Substitutions in a nanobody designed against a Helicobacter DUF177 domain-containing protein

Target, a DUF177 domain-containing protein from Helicobacter: MASKIPFLRAFQVCKNGEKIPFCLQQDSVKFEGFLSYDRSYRDFIKLDARLQGEIELICDLSGEEYLEVLDNEVSFYLSNGKVSLDNEHFEEVVECENGSVDLEEILRGELEMIRCDYHIKTN

Starting nanobody (numbered sequentially, not by an antibody scheme): EVQLLESGGGEVQPGGSLRLSCAASGFTFSSAAMSWYRQAPGKQREWVSEIYSNGNTIYAESVKGRFTISRDNAKNTLYLQMSSLRAEDTAVYYCAKARDNSPFEDDAHWGQGTLVTVKP

Predicted complex (target, then binder):
Amino acid sequence: MASKIPFLRAFQVCKNGEKIPFCLQQDSVKFEGFLSYDRSYRDFIKLDARLQGEIELICDLSGEEYLEVLDNEVSFYLSNGKVSLDNEHFEEVVECENGSVDLEEILRGELEMIRCDYHIKTN
Amino acid sequence: EVQLLESGGGEVQPGGSLRLSCAASGFTFSSAAMSWYRQAPGKQREWVSEIYSNGNTIYAESVKGRFTISRDNAKNTLYLQMSSLRAEDTAVYYCAKARDNSPFEDDAHWGQGTLVTVKP
């Protein structure tokens, strides 16, 4: 499955005004979107995507496992390795390791953050 | 079909130099962007450098200033001149060609690799 792009290659494509589309499926969740360049953040790649499908959650009140319909839009920036986050405006920066944008790893991280949030089964 | 064959790897002392070559066939070499990757034992494969058809080059920060990528379109050959080598440069080095319609590594054509060992 196509999921990994060298960061600087993606950066060059995006900086030239092109968007890099992607579509991944993992664990009944589709991760579909694009990479682009935002002139406001010169050394970063912008990721915009939608997560759609189902995710297994645990109710924080009852401890019950349940399936929740997931339909979220996510947006954040990707950096080439570690960055100083002294700039308060970059709370949503994902650091890419080994010089690559690894979309499977990014998706895995997003799903884990969702699972670790506070959830209450509503039915 | 795309064929990529790396050579020039070997054992070298810290601070030493090596030149890697990649013989390419099965595609229009002069029109293709070409890259080097490396994979150290027990680690994920790491992008190293890339050269575009117009001659522009980009480098991973870890090798910038020490490695030089180049191409000889008449010989269909990609090169990586490595100097000031360090122990952390020990890896199998791979030549790669991205697929024309995809920037993804998973869609790339890969060589078999050539081992570079820098003695500690």

All structures and effects on binding described here were predicted by computation, not measured.

1. Asp106Asn, in CDR3, gave a poorer predicted binder than the starting design. The aspartate had rested against target Met1 and Ala2 and hydrogen-bonded to the backbone of target Ser3, whereas the variant could not be placed on the target with confidence. Asparagine is similar in size but neutral, which suggested that the negative charge mattered.

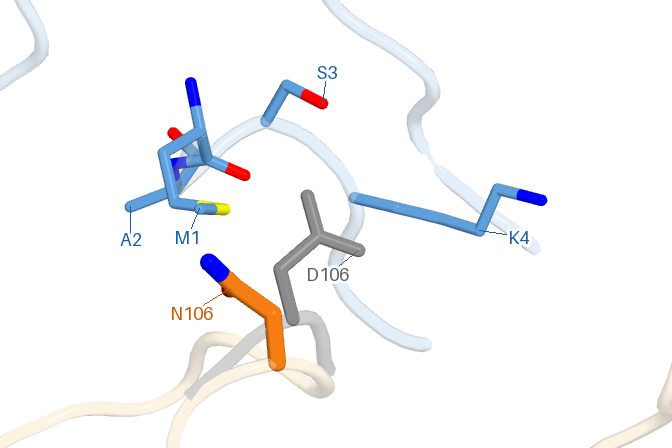
Asp106Asn beside target Met1 to Lys4, with the old side chain in gray, the new one in orange and target residues in blue. Throughout, dashed lines are the polar contacts of just the one model drawn; the discussion ignores those that don't recur across predictions.

2. Ile58Tyr, in CDR2, also made a poorer predicted binder than the starting design. Isoleucine had packed against Leu8 in a target helix, and with tyrosine no reliable binding mode emerged. The larger, rigid ring may have fitted badly against this aliphatic neighbor.

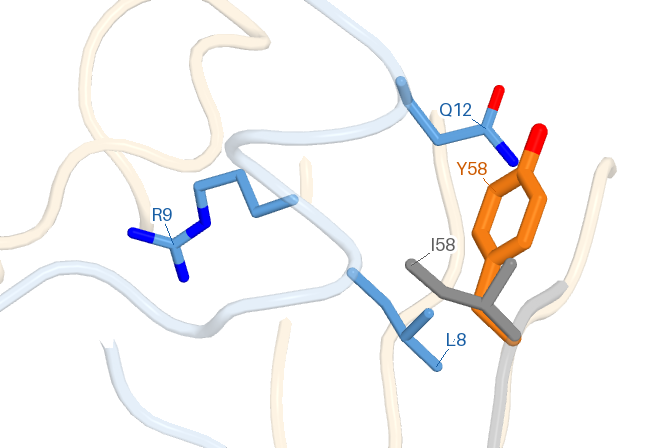
Ile58Tyr, superimposed on the earlier design's pose, with target Leu8, Arg9 and Gln12.

3. The Asp106Val variant was a poorer predicted binder, so the starting design remained the best design so far. Its position on the target was uncertain. Valine's side chain cannot replace the hydrogen bond to the backbone of target Ser3, and like asparagine it lacks a charge, again pointing to a role for the carboxylate.

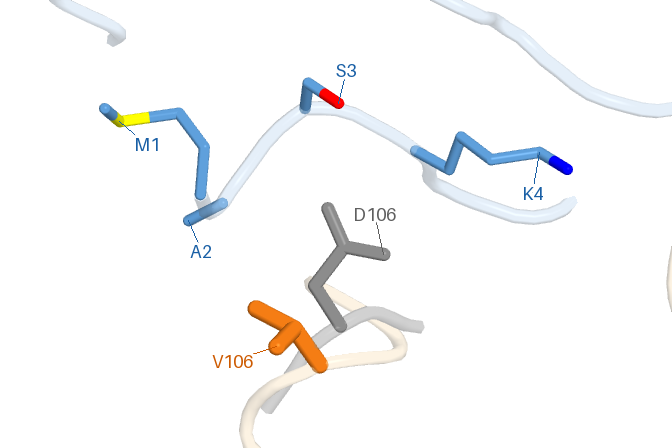
Asp106Val with target Met1, Ala2, Ser3 and Lys4.

4. Pro103Leu, in CDR3, produced a better predicted binder and was carried forward. Proline had lain against target Ile5 and Ile20, while leucine contacted target Arg9, Val13 and Ile20 and preserved the backbone hydrogen bond to Arg9. Elsewhere, nanobody framework Trp47 gained a main-chain hydrogen bond with target Asn98, and nanobody Glu105 lost contact with target Pro6. The longer hydrophobic side chain probably helped by reaching the target helix, although freeing the loop from proline's constraint may also have contributed.

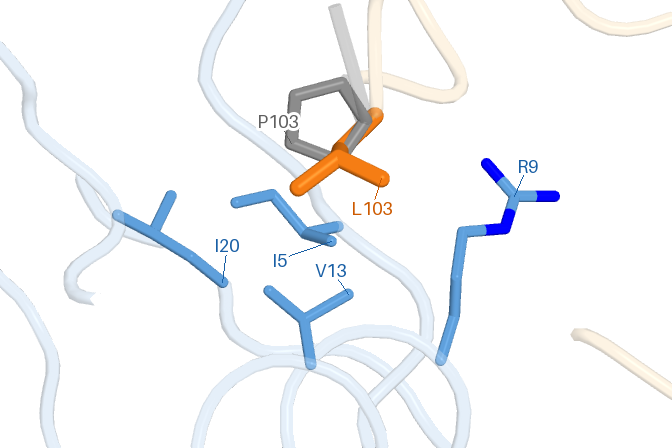
Pro103Leu among target Ile5, Arg9, Val13 and Ile20.

5. Adding Phe104Trp, in CDR3, yielded a better predicted binder, which became the best design so far. Phenylalanine had covered target Ala2 to Ile5. Tryptophan retained that stretch and extended to Ile20, Phe22 and Leu103 of the target. The nanobody's own Leu103 gained contact with target Ile5, and its Glu105 with target Ile5 and Pro6. In this background, the larger ring system appeared to fill the hydrophobic site more fully.

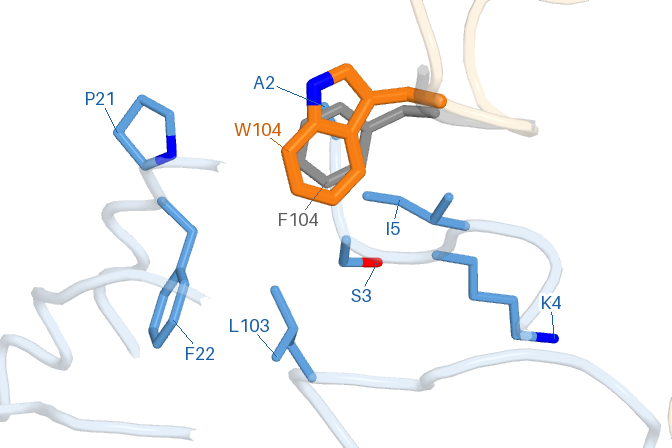
Phe104Trp with target Ala2 to Ile5, Pro21, Phe22 and Leu103.

6. Ile58Glu gave a poorer predicted binder than the best design so far and was dropped. Glutamate lay against target Leu8 just as isoleucine had, so the contacts alone did not explain the result. One possible cost was the partial burial of a charge beside a nonpolar side chain.

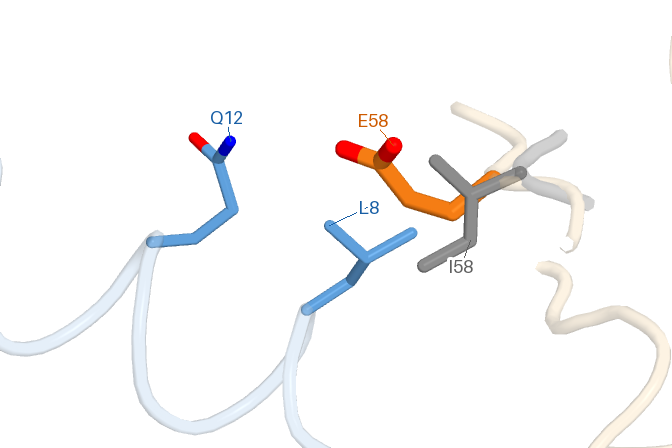
Ile58Glu near target Leu8 and Gln12.

7. With Leu103Glu, the nanobody was a much poorer predicted binder, and leucine was retained. Leucine had sat among target Ile5, Arg9, Val13 and Ile20, but the glutamate variant had no well-defined placement. Although the arginine offered a potential charge partner, the mostly hydrophobic surroundings probably disfavored a carboxylate.

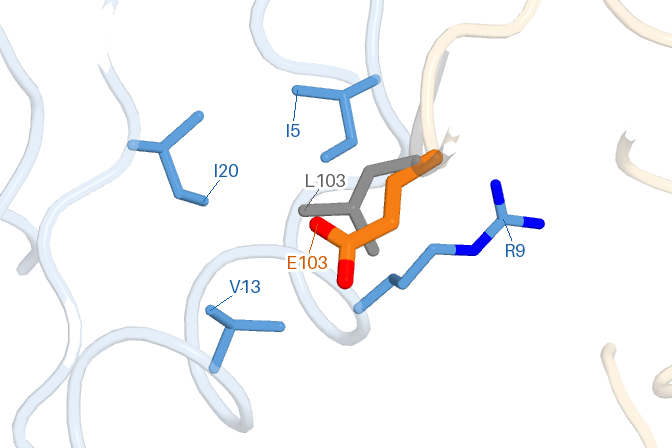
Leu103Glu with target Ile5, Arg9, Val13 and Ile20.

8. Ile58Tyr, now on the design carrying Pro103Leu+Phe104Trp, made a much poorer predicted binder and was discarded. Where isoleucine had packed against target Leu8, tyrosine only grazed that residue and target Gln12. Together with variant 2, this suggested that the ring suited the site poorly with either CDR3 sequence.

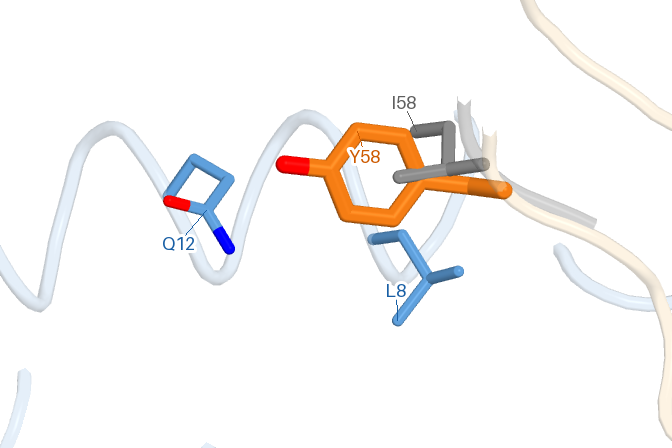
Ile58Tyr beside target Leu8 and Gln12.

9. Asp106Glu resulted in a better predicted binder and was kept. Aspartate had contacted target Ala2 and hydrogen-bonded to the backbone of target Ser3 and Lys4. Glutamate preserved these interactions, packed against Ser3 and Lys4 as well, and added a hydrogen bond to Ser3, while nanobody Glu105 lost contact with target Ile5. The extra methylene presumably let the same charge engage the target's N-terminal segment more closely.

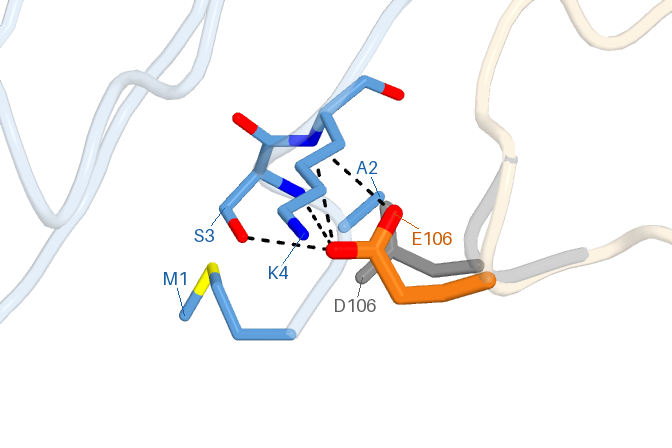
Asp106Glu alongside target Met1 to Lys4.

10. The Tyr52Leu variant, altered in CDR2, was a poorer predicted binder and was set aside. Tyrosine had formed a hydrogen bond to Gln12 in the target helix, whereas leucine made no consistent contact with the target. Leucine is shorter and has no hydroxyl, so loss of that bond was the likely cause.

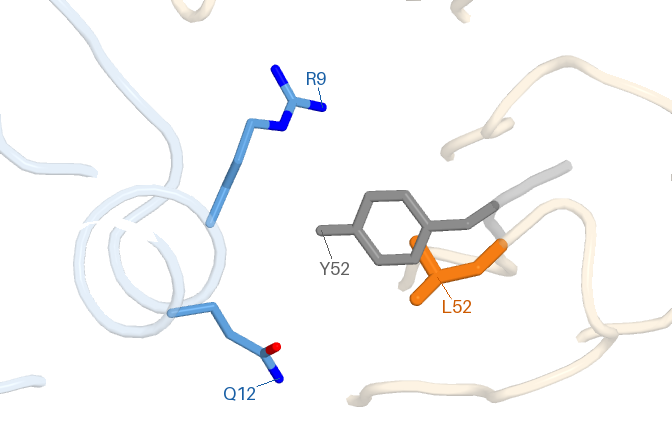
Tyr52Leu near target Arg9 and Gln12.

11. Leu103Val left the nanobody a poorer predicted binder and was not kept. Valine maintained the contacts with target Ile5 and Arg9, including the backbone hydrogen bond, but no longer reached target Val13 or Ile20. Nanobody Glu105 regained contact with target Ile5. Read alongside the proline and glutamate results, this implied that the position needed both length and hydrophobicity.

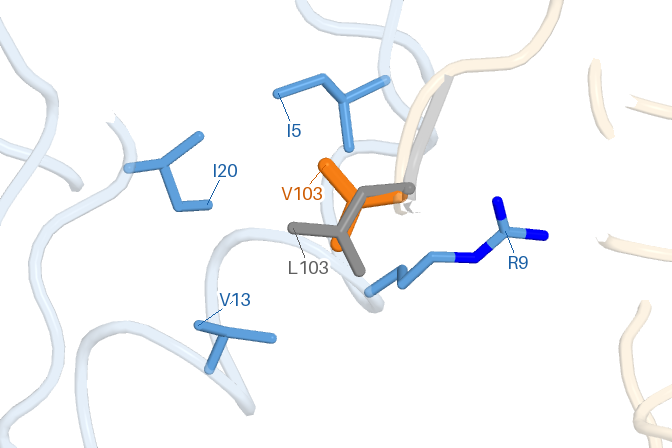
Leu103Val with target Ile5, Arg9, Val13 and Ile20.

12. Ala98His+Trp104Glu, both in CDR3, gave a much poorer predicted binder, and neither substitution was retained. Alanine had only brushed target Arg9, while tryptophan had lain against target Ala2 to Ile5, Phe22 and Leu103. The variant could not be positioned reliably. Exchanging a large aromatic group for a charge in a hydrophobic site was a plausible cause, but its effect could not be separated from that of the bulkier histidine.

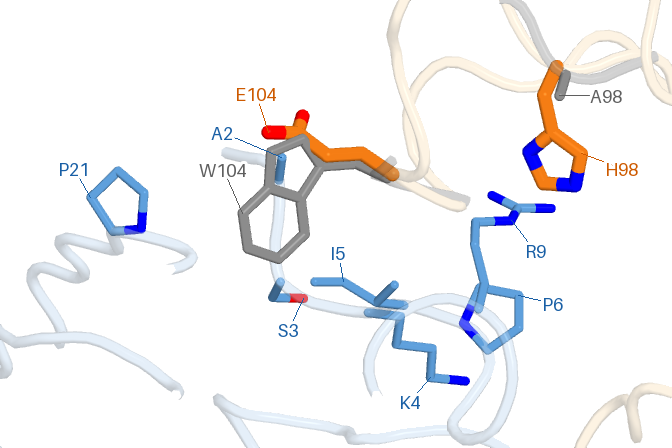
Ala98His+Trp104Glu, superimposed on the earlier design's pose, with target Ala2 to Pro6, Arg9 and Pro21.

13. Glu105Met, in CDR3, produced a much poorer predicted binder and was dropped. Methionine kept the main-chain hydrogen bond with Lys4 in the target strand, still packed against target Lys4 and Pro6, and added target Ile5. However, the hydrogen bond to target Ser100 disappeared. The extra nonpolar contact apparently could not make up for that bond, or perhaps for the loss of a negative charge near the lysine.

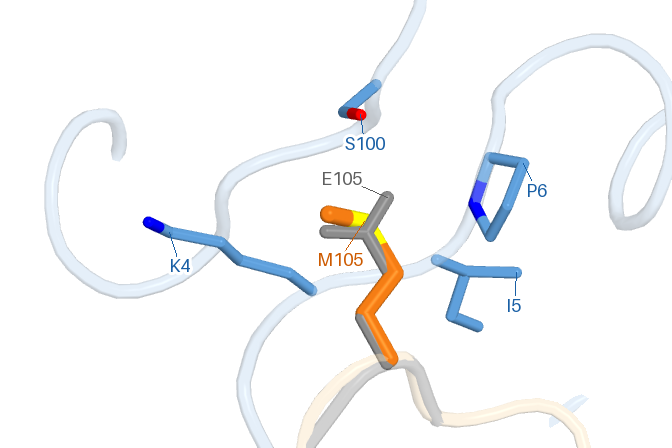
Glu105Met with target Lys4, Ile5, Pro6 and Ser100.

14. The Trp104Leu variant was a much poorer predicted binder and was likewise dropped. Tryptophan had spanned the target's N-terminal segment and its Phe22 and Leu103, whereas leucine gave no dependable model of the complex. Hydrophobicity alone seemed insufficient here, possibly because the site called for a broad, flat ring.

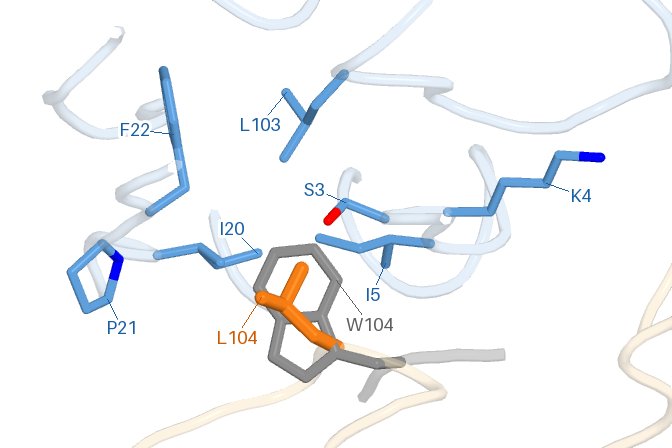
Trp104Leu with target Ser3 to Ile5, Ile20 to Phe22 and Leu103.

15. The reversion Trp104Phe gave a predicted binder comparable to the best design so far, which kept its tryptophan. Phenylalanine still covered target Ala2 to Ile5 but did not reach target Phe22 or Leu103. Those outer contacts thus seemed dispensable in this background, which now included nanobody Glu106. The contacts did not explain why tryptophan had an advantage in variant 5 but no clear one here.

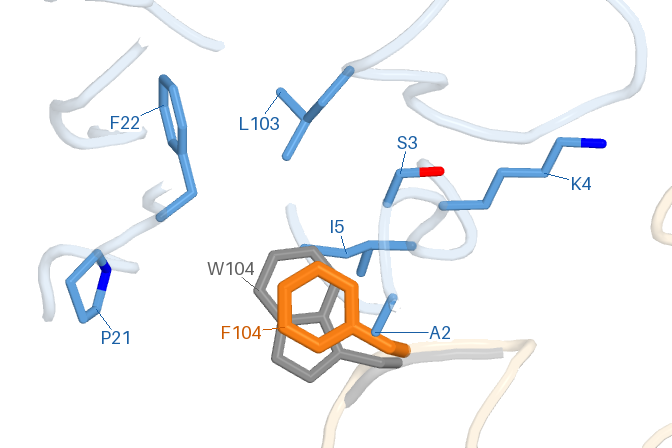
Trp104Phe with target Ala2 to Ile5, Pro21, Phe22 and Leu103.

16. Ala33Ser+Ile58Leu, in CDR1 and CDR2 respectively, made a better predicted binder, and both substitutions were carried forward. Neither alanine nor serine at position 33 touched the target consistently, and leucine at position 58 met target Leu8 as isoleucine had. The contacts therefore did not account for the gain, which could not be assigned to either substitution alone.

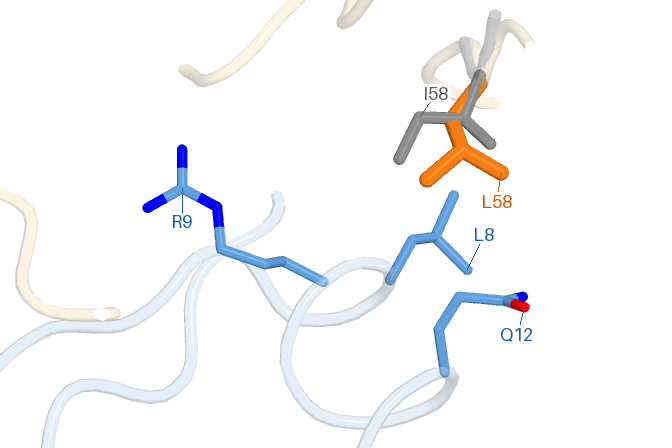
Ile58Leu beside target Leu8, Arg9 and Gln12.

17. The double reversion Trp104Phe+Glu106Asp was a poorer predicted binder than the best design so far and was not kept. Phenylalanine gave up target Phe22 and Leu103. Aspartate still bonded to the backbone of target Ser3 and Lys4 but lost the packing against them and the additional hydrogen bond to Ser3. Nanobody Leu103 also lost contact with target Ile5. Variants 9 and 15 suggested that the shorter acid mattered more, although their backgrounds differed and a joint effect remained possible.

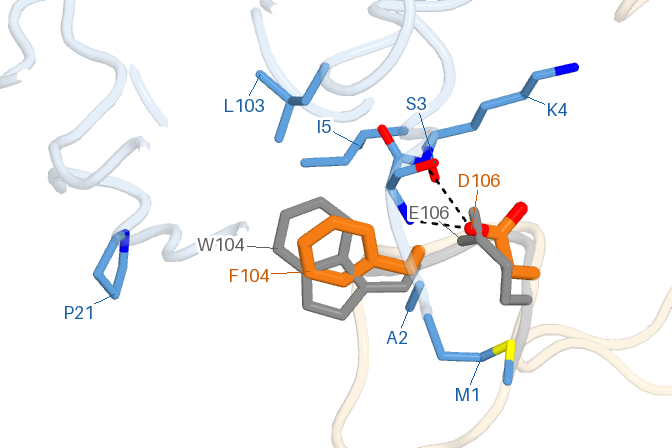
Trp104Phe+Glu106Asp with target Met1 to Ile5, Pro21 and Leu103.

The best design overall was variant 16, carrying Ala33Ser+Ile58Leu+Pro103Leu+Phe104Trp+Asp106Glu. It was a much better predicted binder than the starting nanobody, and its interface was modelled with confidence.

Final nanobody: EVQLLESGGGEVQPGGSLRLSCAASGFTFSSASMSWYRQAPGKQREWVSEIYSNGNTLYAESVKGRFTISRDNAKNTLYLQMSSLRAEDTAVYYCAKARDNSLWEEDAHWGQGTLVTVKP

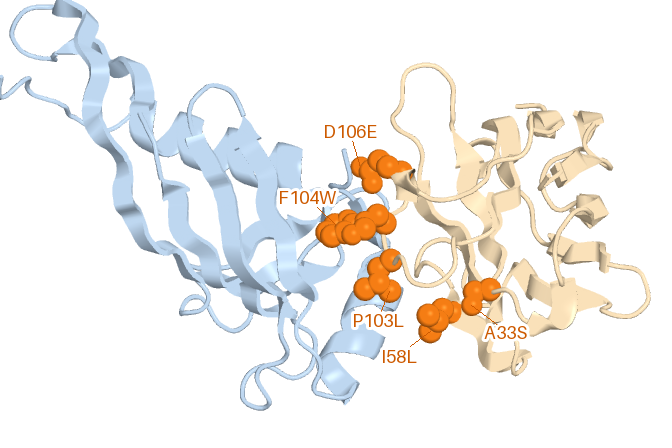
The whole final complex, with the target in pale blue, the nanobody in pale orange and side chains that differ from the start as orange spheres.

Taken together, the predictions favored an interface centered on CDR3 positions 103 to 106, running along the target's N-terminal segment with a hydrophobic pair followed by an acidic pair. At nanobody position 103, leucine reached target Val13 and Ile20 and was preferred to proline, valine and glutamate. Position 104 favored an aromatic ring, with tryptophan matching or exceeding phenylalanine. Glutamate was favored at 105, where it paired with the backbone of target Lys4 and bonded to target Ser100, and at 106, where it engaged target Ser3 and Lys4 more fully than aspartate.

Against the target helix, the predictions favored an aliphatic side chain at nanobody position 58, facing target Leu8, and tyrosine at 52, bonding to target Gln12. The final model also included a salt bridge from nanobody Glu50 to target Arg9, contacts from framework Gln44, Glu46 and Trp47 to target Asn98, and packing of that tryptophan against target Pro6, Leu8 and Gly99, but these nanobody positions were never varied. The predictions argued against putting glutamate at the nanobody's hydrophobic positions 58 and 103, placing tyrosine at 58, replacing the ring at 52 or 104 with leucine, or removing the carboxylate at 105 or 106.